The target is a Phd/YefM family antitoxin from a type II toxin-antitoxin system of Thalassovita, possibly just one domain of it. Its site combines an exposed strand, which pairs with a strand of a 63-residue minibinder, and neighbouring helices bearing hydrophobic and charged side chains.

Target sequence: MLENGVLPSSYLRTNLADVLNSVRYAQRRYLITRGSQPVAALVLPHELDVVEELVRKSPAQKEYEYMARMEAWRRASVVARAG

Starting binder: MSESEEERSIFVVELIDRETGEVFVYVIIRPGPDARRLAEELARLFLERVPSIKEARIRRLPL

Predicted structure:
């Protein structure tokens, strides 16, 4: 089962090859944060094709669906919220 | 200098594998005022530090 993760941008910068290998060979996906804010995602090639199809939609729908995808990645990396 | 257009754009870094010549990972950058800068920084870092990468190409997808 593939696991998705949330990584600080500093961790990405110091572990570039290991993170890429996890995406490529372990089919993992990563949401990259600066502070608590998502700033980027590392995804597999077929996932970009979905994003490019979304770009053909209205500007408002593109932004909504892009942010929804980023949030879904965040939820997949955290199974449950701790109180 | 179309800063508002860049702030509303998705920047994507395409990491191209040396052996296959194909993209094996995409880095999708959240739209915002620093998006281009982050894309350029990551592209440079990946190329400098990951020998298996042939090219790190930046695309802009306007919203």
């Amino acid at each position: 089962m593939l696991e998705n993760g949330v990584l600080p941008s500093s961790y990405l910068r110091t572990n570039l090859a290991d993170v890429l290998n996890s995406v490529r060979y372990a089919q993992r996906r990563y949401l990259i944060t600066r502070g608590s804010q998502p700033v980027a995602a590392l995804v597999l090639p077929h996932e970009l094709d979905v994003v490019e199809e979304l770009v053909r939609k209205s500007p408002a729908q593109k932004e909504y669906e892009y942010m929804a995808r980023m949030e879904a990645w965040r939820r997949a990396s955290v199974v449950a919220r701790a109180g | 200098m179309s800063e508002s257009e860049e702030e509303r754009s998705i920047f994507v870094v395409e990491l191209i594998d040396r052996e296959t010549g194909e993209v094996f990972v995409y880095v999708i950058i959240r739209p915002g005022p620093d998006a281009r800068r982050l894309a350029e920084e990551l592209a440079r870092l990946f190329l400098e530090r990951v020998p298996s990468i042939k090219e790190a190409r930046i695309r802009r997808l306007p919203l």

All structures and effects on binding described here come from computation, not experiment. Each round makes substitutions in the best binder so far, called the reference.

## Round 1

Binder F24 lies against target R24, I29 grazes target V39, A40 and Y66, and F46 covers target L16 and L20. What does F24V/I29P/F46V do?

Result: The variant is predicted to bind far worse and has no reliable placement. Proline may disrupt the pairing strand, and the valines offer less hydrophobic surface.

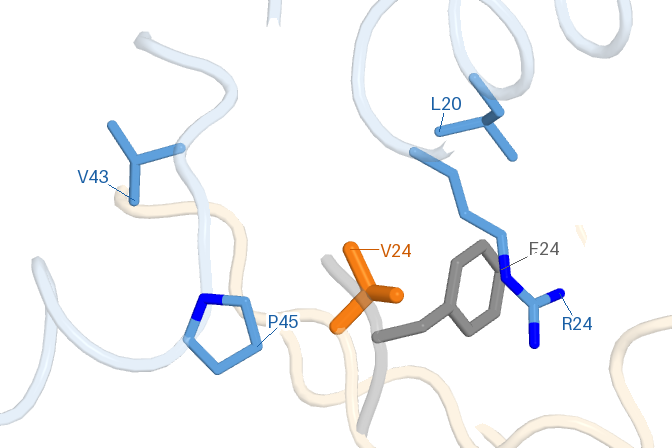
F24V near target L20, R24 and P45, with the old side chain gray, the new one orange and target residues blue. Dashes in these pictures mark polar contacts in a single prediction; the text counts only contacts that most of the models share.

## Round 2

Binder I29 makes only light contact, P31 rests on target Y66, and L38, in the second helix, meets target V39. How does I29V/P31L/L38P fare?

Result: It ranks far worse, and its position on the target is uncertain. A helix-breaking proline is one plausible cause.

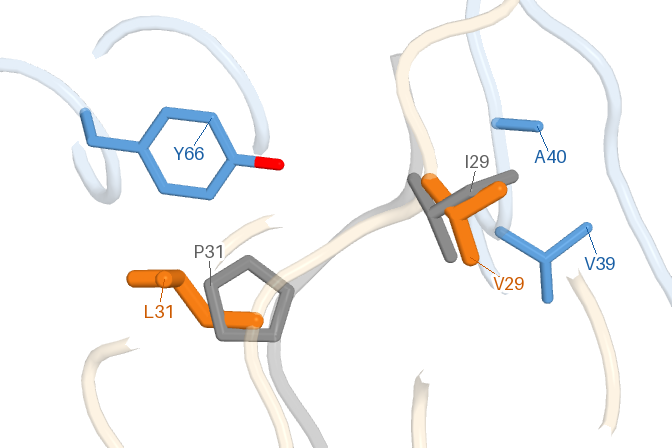
I29V and P31L near target V39, A40 and Y66.

## Round 3

Binder G32 sits in a loop, without lasting target contact. Does G32A matter?

Result: By the model, this variant is far less likely to bind. No dependable pose emerges, and contacts do not explain why; the loop may need a backbone shape that favors glycine.

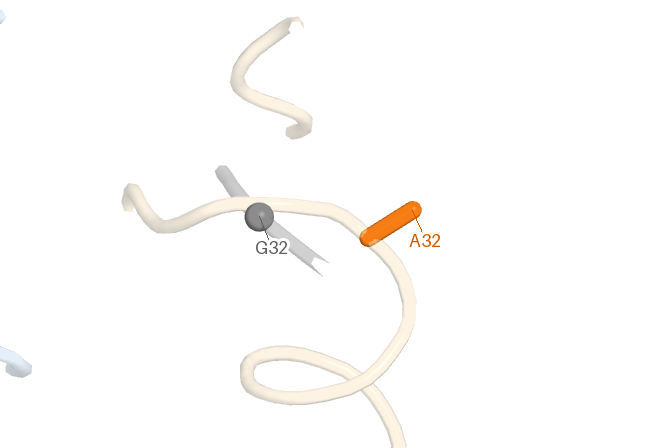
G32A, with no target residue close enough to draw.

## Round 4

Binder loop residue R30 hydrogen-bonds to target Q37 and the P38 backbone, and pairs backbones with target V39. What follows from R30G?

Result: A far weaker binder is expected. G30 trades those contacts for a backbone hydrogen bond to target Y66, suggesting that the loop loses its anchor beside the target strand.

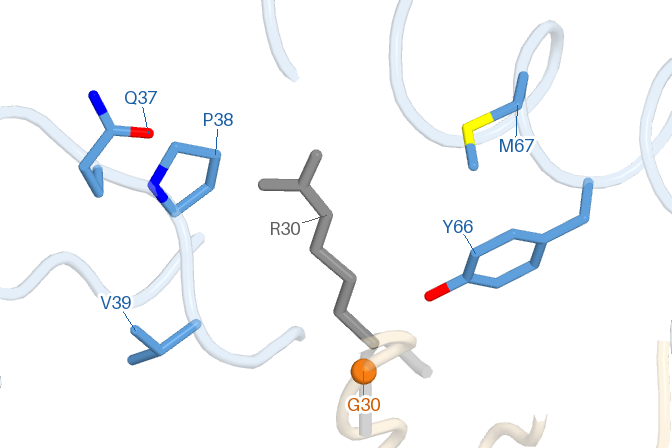
R30G near target Q37, P38, V39 and Y66.

## Round 5

Binder L38 touches target V39, F46 meets target L16 and L20, and terminal L63 reaches target K62. What about L38Q/F46H/L63N?

Result: Predicted binding is far worse. H46 still meets both leucines, but Q38 only skims the target and N63 lets go. Polar groups probably suit these hydrophobic contacts poorly.

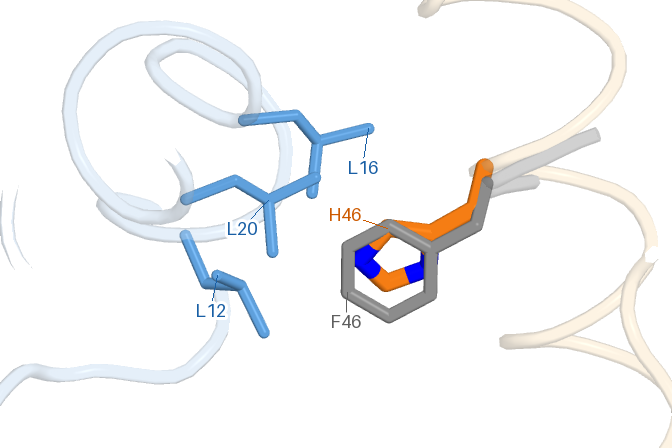
F46H near target L12, L16 and L20.

## Round 6

Binder I10 leans on target Y66, while D17 and E41 form salt bridges with target R24 and R13, respectively. Where does I10Q/D17P/E41Q land?

Result: It ranks about the same, so the starting design remains the reference. Q10 leaves the target and both bridges fade to glancing contacts, suggesting that these interactions contribute little.

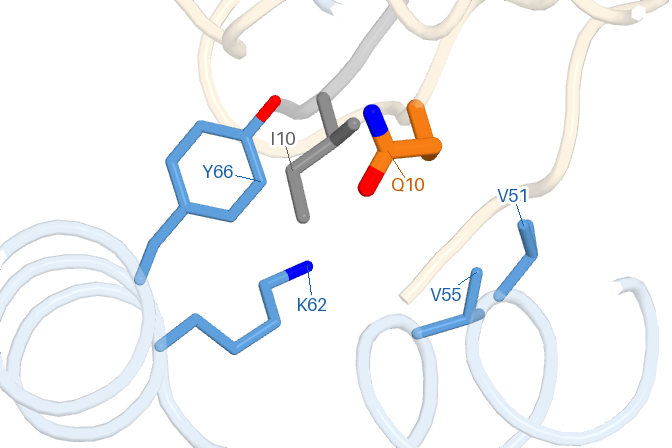
I10Q near target V55, K62 and Y66.

## Round 7

Binder Y26 pairs backbones with target V43 and lies against target P45 and L48. What does Y26K change?

Result: The variant is predicted to bind better and becomes the reference. K26 keeps the backbone bond and the contact with target P45, which binder V23 now also touches. Lysine may suit the nearby negative charge of target E52, although no salt bridge between them appears in this structure.

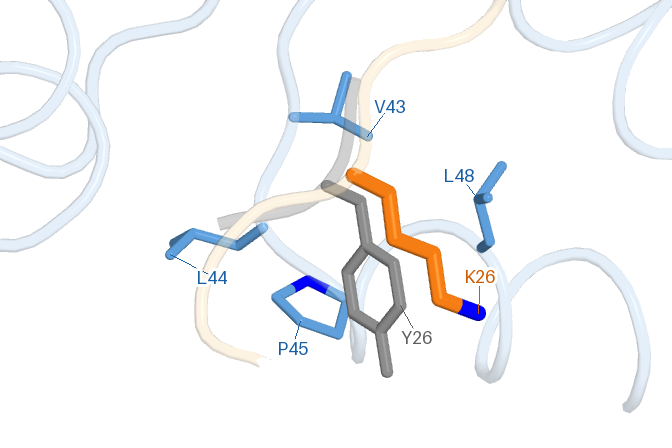
Y26K near target V43, P45 and L48.

## Round 8

Binder R30 hydrogen-bonds along target Q37, P38 and V39. How does R30F compare?

Result: Expected binding is about unchanged, and the substitution is not kept. F30 preserves backbone pairing with target V39 and settles among target L31, P38, A40, M67 and M70. Hydrophobic contact seems to offset the lost side-chain hydrogen bonds.

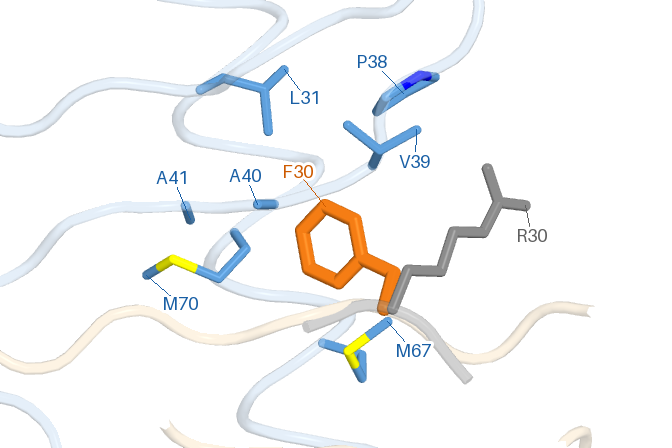
R30F near target L31, P38, V39, M67 and M70.

## Round 9

Binder E3, in the first helix, has no regular target partner; F24 touches target R24, and R30 runs along target Q37 to V39. What comes of E3P/F24M/R30F?

Result: A stronger binder is expected, and all three substitutions join K26 in the reference. P3 stays off the interface, M24 reaches target L20 as well as R24, and F30 again nestles by target L31 and M70. Binder L42 gains target L12, while binder I53 replaces L15 and V50 against target L20. This repacking may help, but R30F alone is neutral and no single substitution can take the credit.

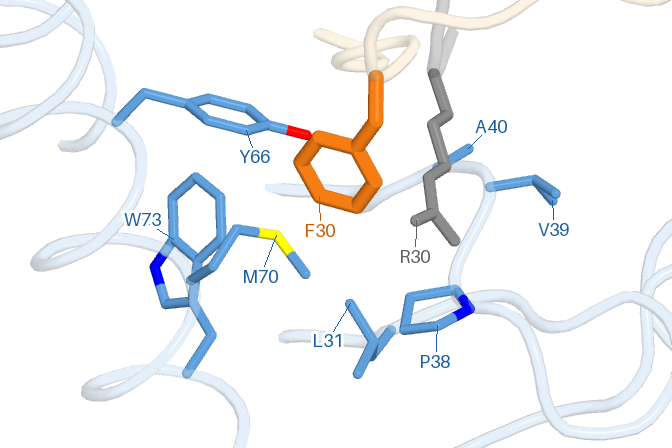
R30F near target L31, P38, A40 and M70.

## Round 10

Binder V12 meets target L48, I29 brushes target V39 and A40, and L45 lies along target R13. What is the effect of V12I/I29T/L45M?

Result: The ranking hardly moves, and the reference stands. I12 adds target E52, M45 adds target L16, and T29 remains peripheral. Binder L42 and V50 lose contacts, perhaps cancelling the gains.

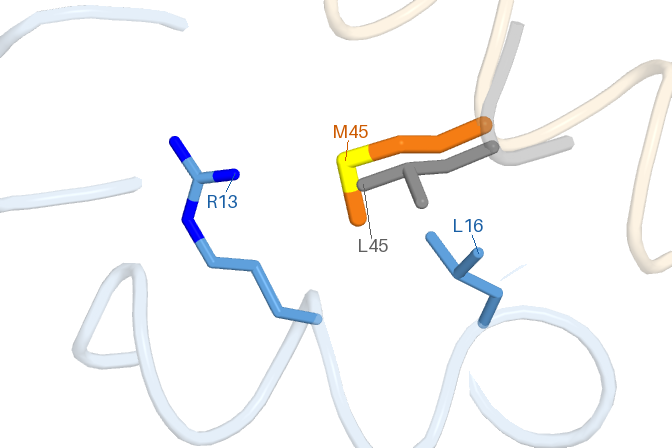
L45M near target R13 and L16.

## Round 11

Binder I28 pairs backbones with target A41 and fits against target V43, L48 and W73. What happens with I28P?

Result: Binding becomes far less likely, by the model, with no convincing pose. Proline lacks an amide hydrogen and fits strands poorly, so it probably breaks the pairing.

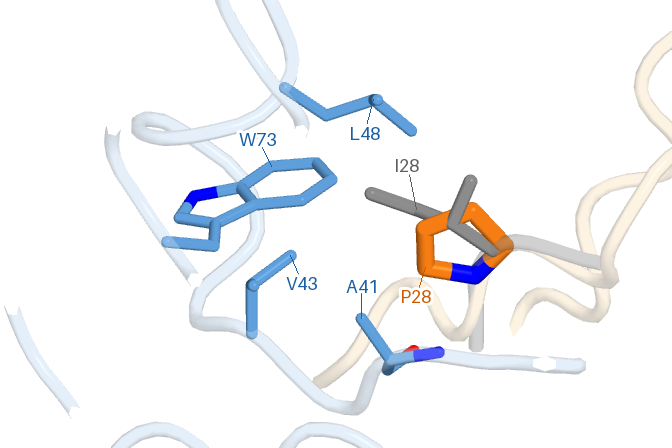
I28P near target A41, V43, L48 and W73.

## Round 12

Binder V25 sits among target L20, V23 and R24, I28 among target V43, L48 and W73, and L38 beside target V39. How does V25Y/I28W/L38F do?

Result: It ranks far worse and cannot be placed with confidence. The aromatic rings may be too bulky for spaces that fit aliphatic side chains.

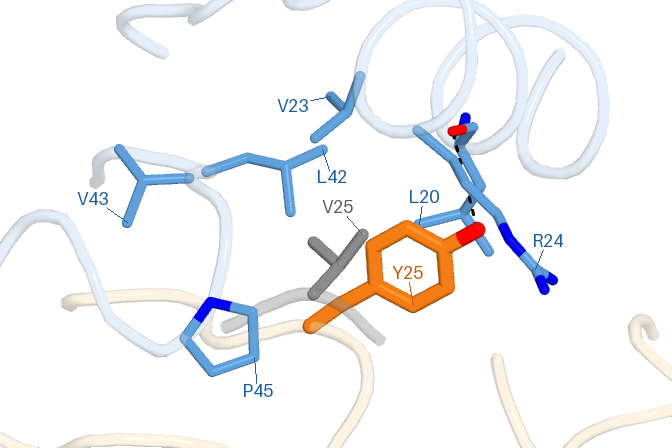
V25Y near target L20, V23 and R24.

## Round 13

Binder V25 faces target L20, V23 and R24, F30 spans target L31 and M70, and L61 grazes target E52. What does V25M/F30L/L61V bring?

Result: This design is expected to be a weaker binder. M25 exchanges target R24 for L42, and V61 stays marginal. L30 keeps its backbone bond and gains target M67, but loses target L31, A40 and M70. A poorer fit at binder position 25 or 30 could be responsible.

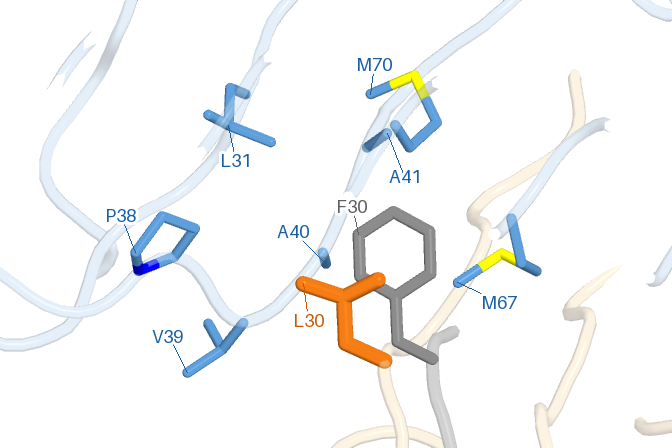
F30L near target L31, P38, M67 and M70.

## Round 14

Binder I29 skims target V39 and A40, P31 rests on target Y66, and P62 has no consistent partner. Where does I29E/P31E/P62F rank?

Result: It ranks far worse, leaving the bound arrangement unclear. The glutamates may put charge in nonpolar surroundings or unsettle the binder's fold.

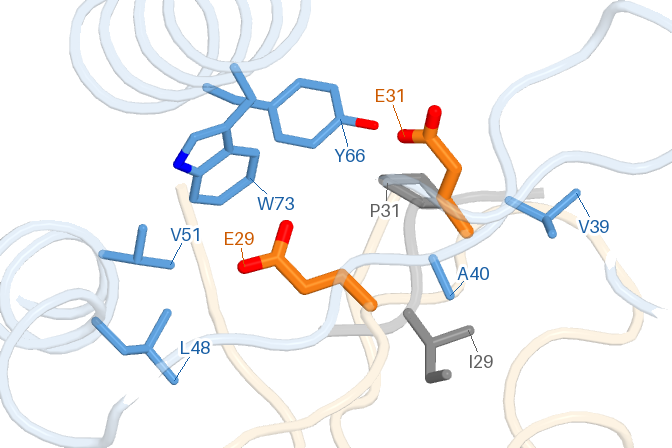
I29E and P31E near target V39, A40, Y66 and W73.

## Round 15

Binder E14, on the first strand, lies near the like charge of target E52. Does E14D make a difference?

Result: The variant is predicted to bind about as well and is set aside. The shorter D14 withdraws from the target, and binder R59 forms a salt bridge with target E52. Neither change appears to count for much.

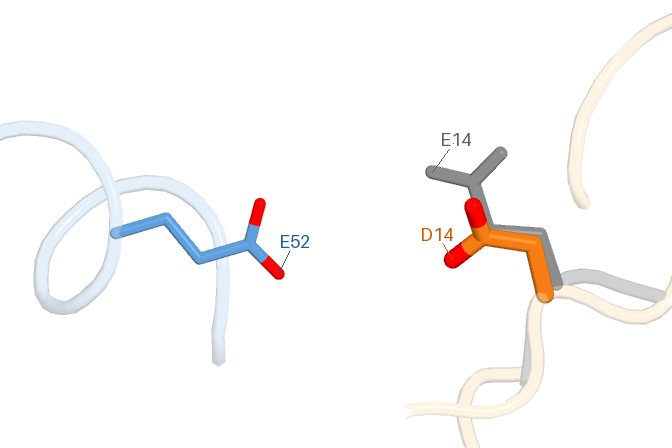
E14D near target E52.

## Round 16

Binder A35, in the second helix, makes no persistent target contact. What does A35G do?

Result: It ranks about level with the reference, which stays. G35 is also off the interface, a likely reason for the tolerance; binder I28 gains target M70 without evident benefit.

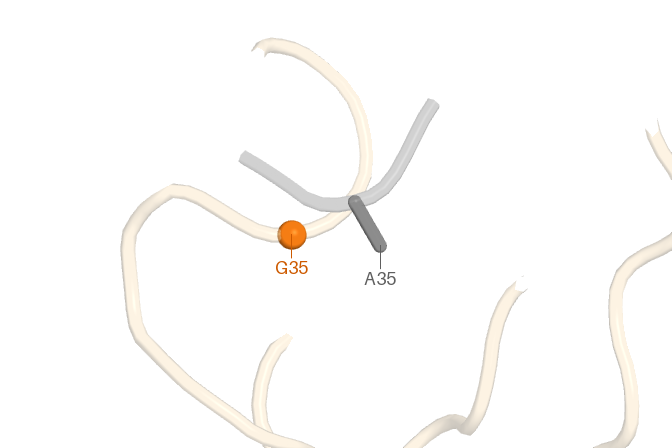
A35G, with no target residue within drawing range.

## The resulting design

The best design is that of round 9, carrying E3P/F24M/Y26K/R30F. It is predicted to bind far better than the start, with a confidently modelled interface.

Final binder: MSPSEEERSIFVVELIDRETGEVMVKVIIFPGPDARRLAEELARLFLERVPSIKEARIRRLPL

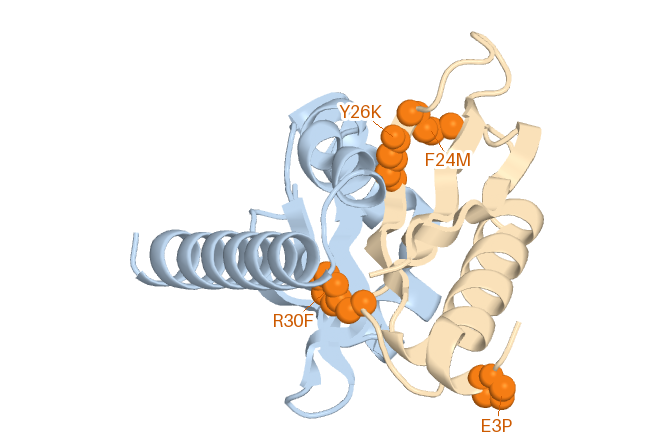
The final complex, with the target pale blue, the binder pale orange and side chains that differ from the start as orange spheres.

## What this target wants

The predictions favor an intact binder strand and adjoining loop, with positions 26, 28 and 30 pairing backbones with target V43, A41 and V39. Lysine is preferred to tyrosine at 26 and forms a salt bridge with target E52 in the final model. Position 30 suits a large side chain, either hydrogen-bonding arginine or hydrophobic phenylalanine.

Around this pairing, the favored design is hydrophobic. Binder M24, V25 and F46 gather around target L20, I28 meets target L48 and W73, P31 meets target Y66, and L38 covers target V39. The salt bridges to target R13 and R24 seem dispensable.

The predictions argue against proline at binder position 28, glycine at 30 and alanine at 32. Less directly, since the substitutions come in groups, they discourage proline at 29 or 38, large rings at 25 and 28, polar residues at 38 and 46, and negative charge at 29 and 31.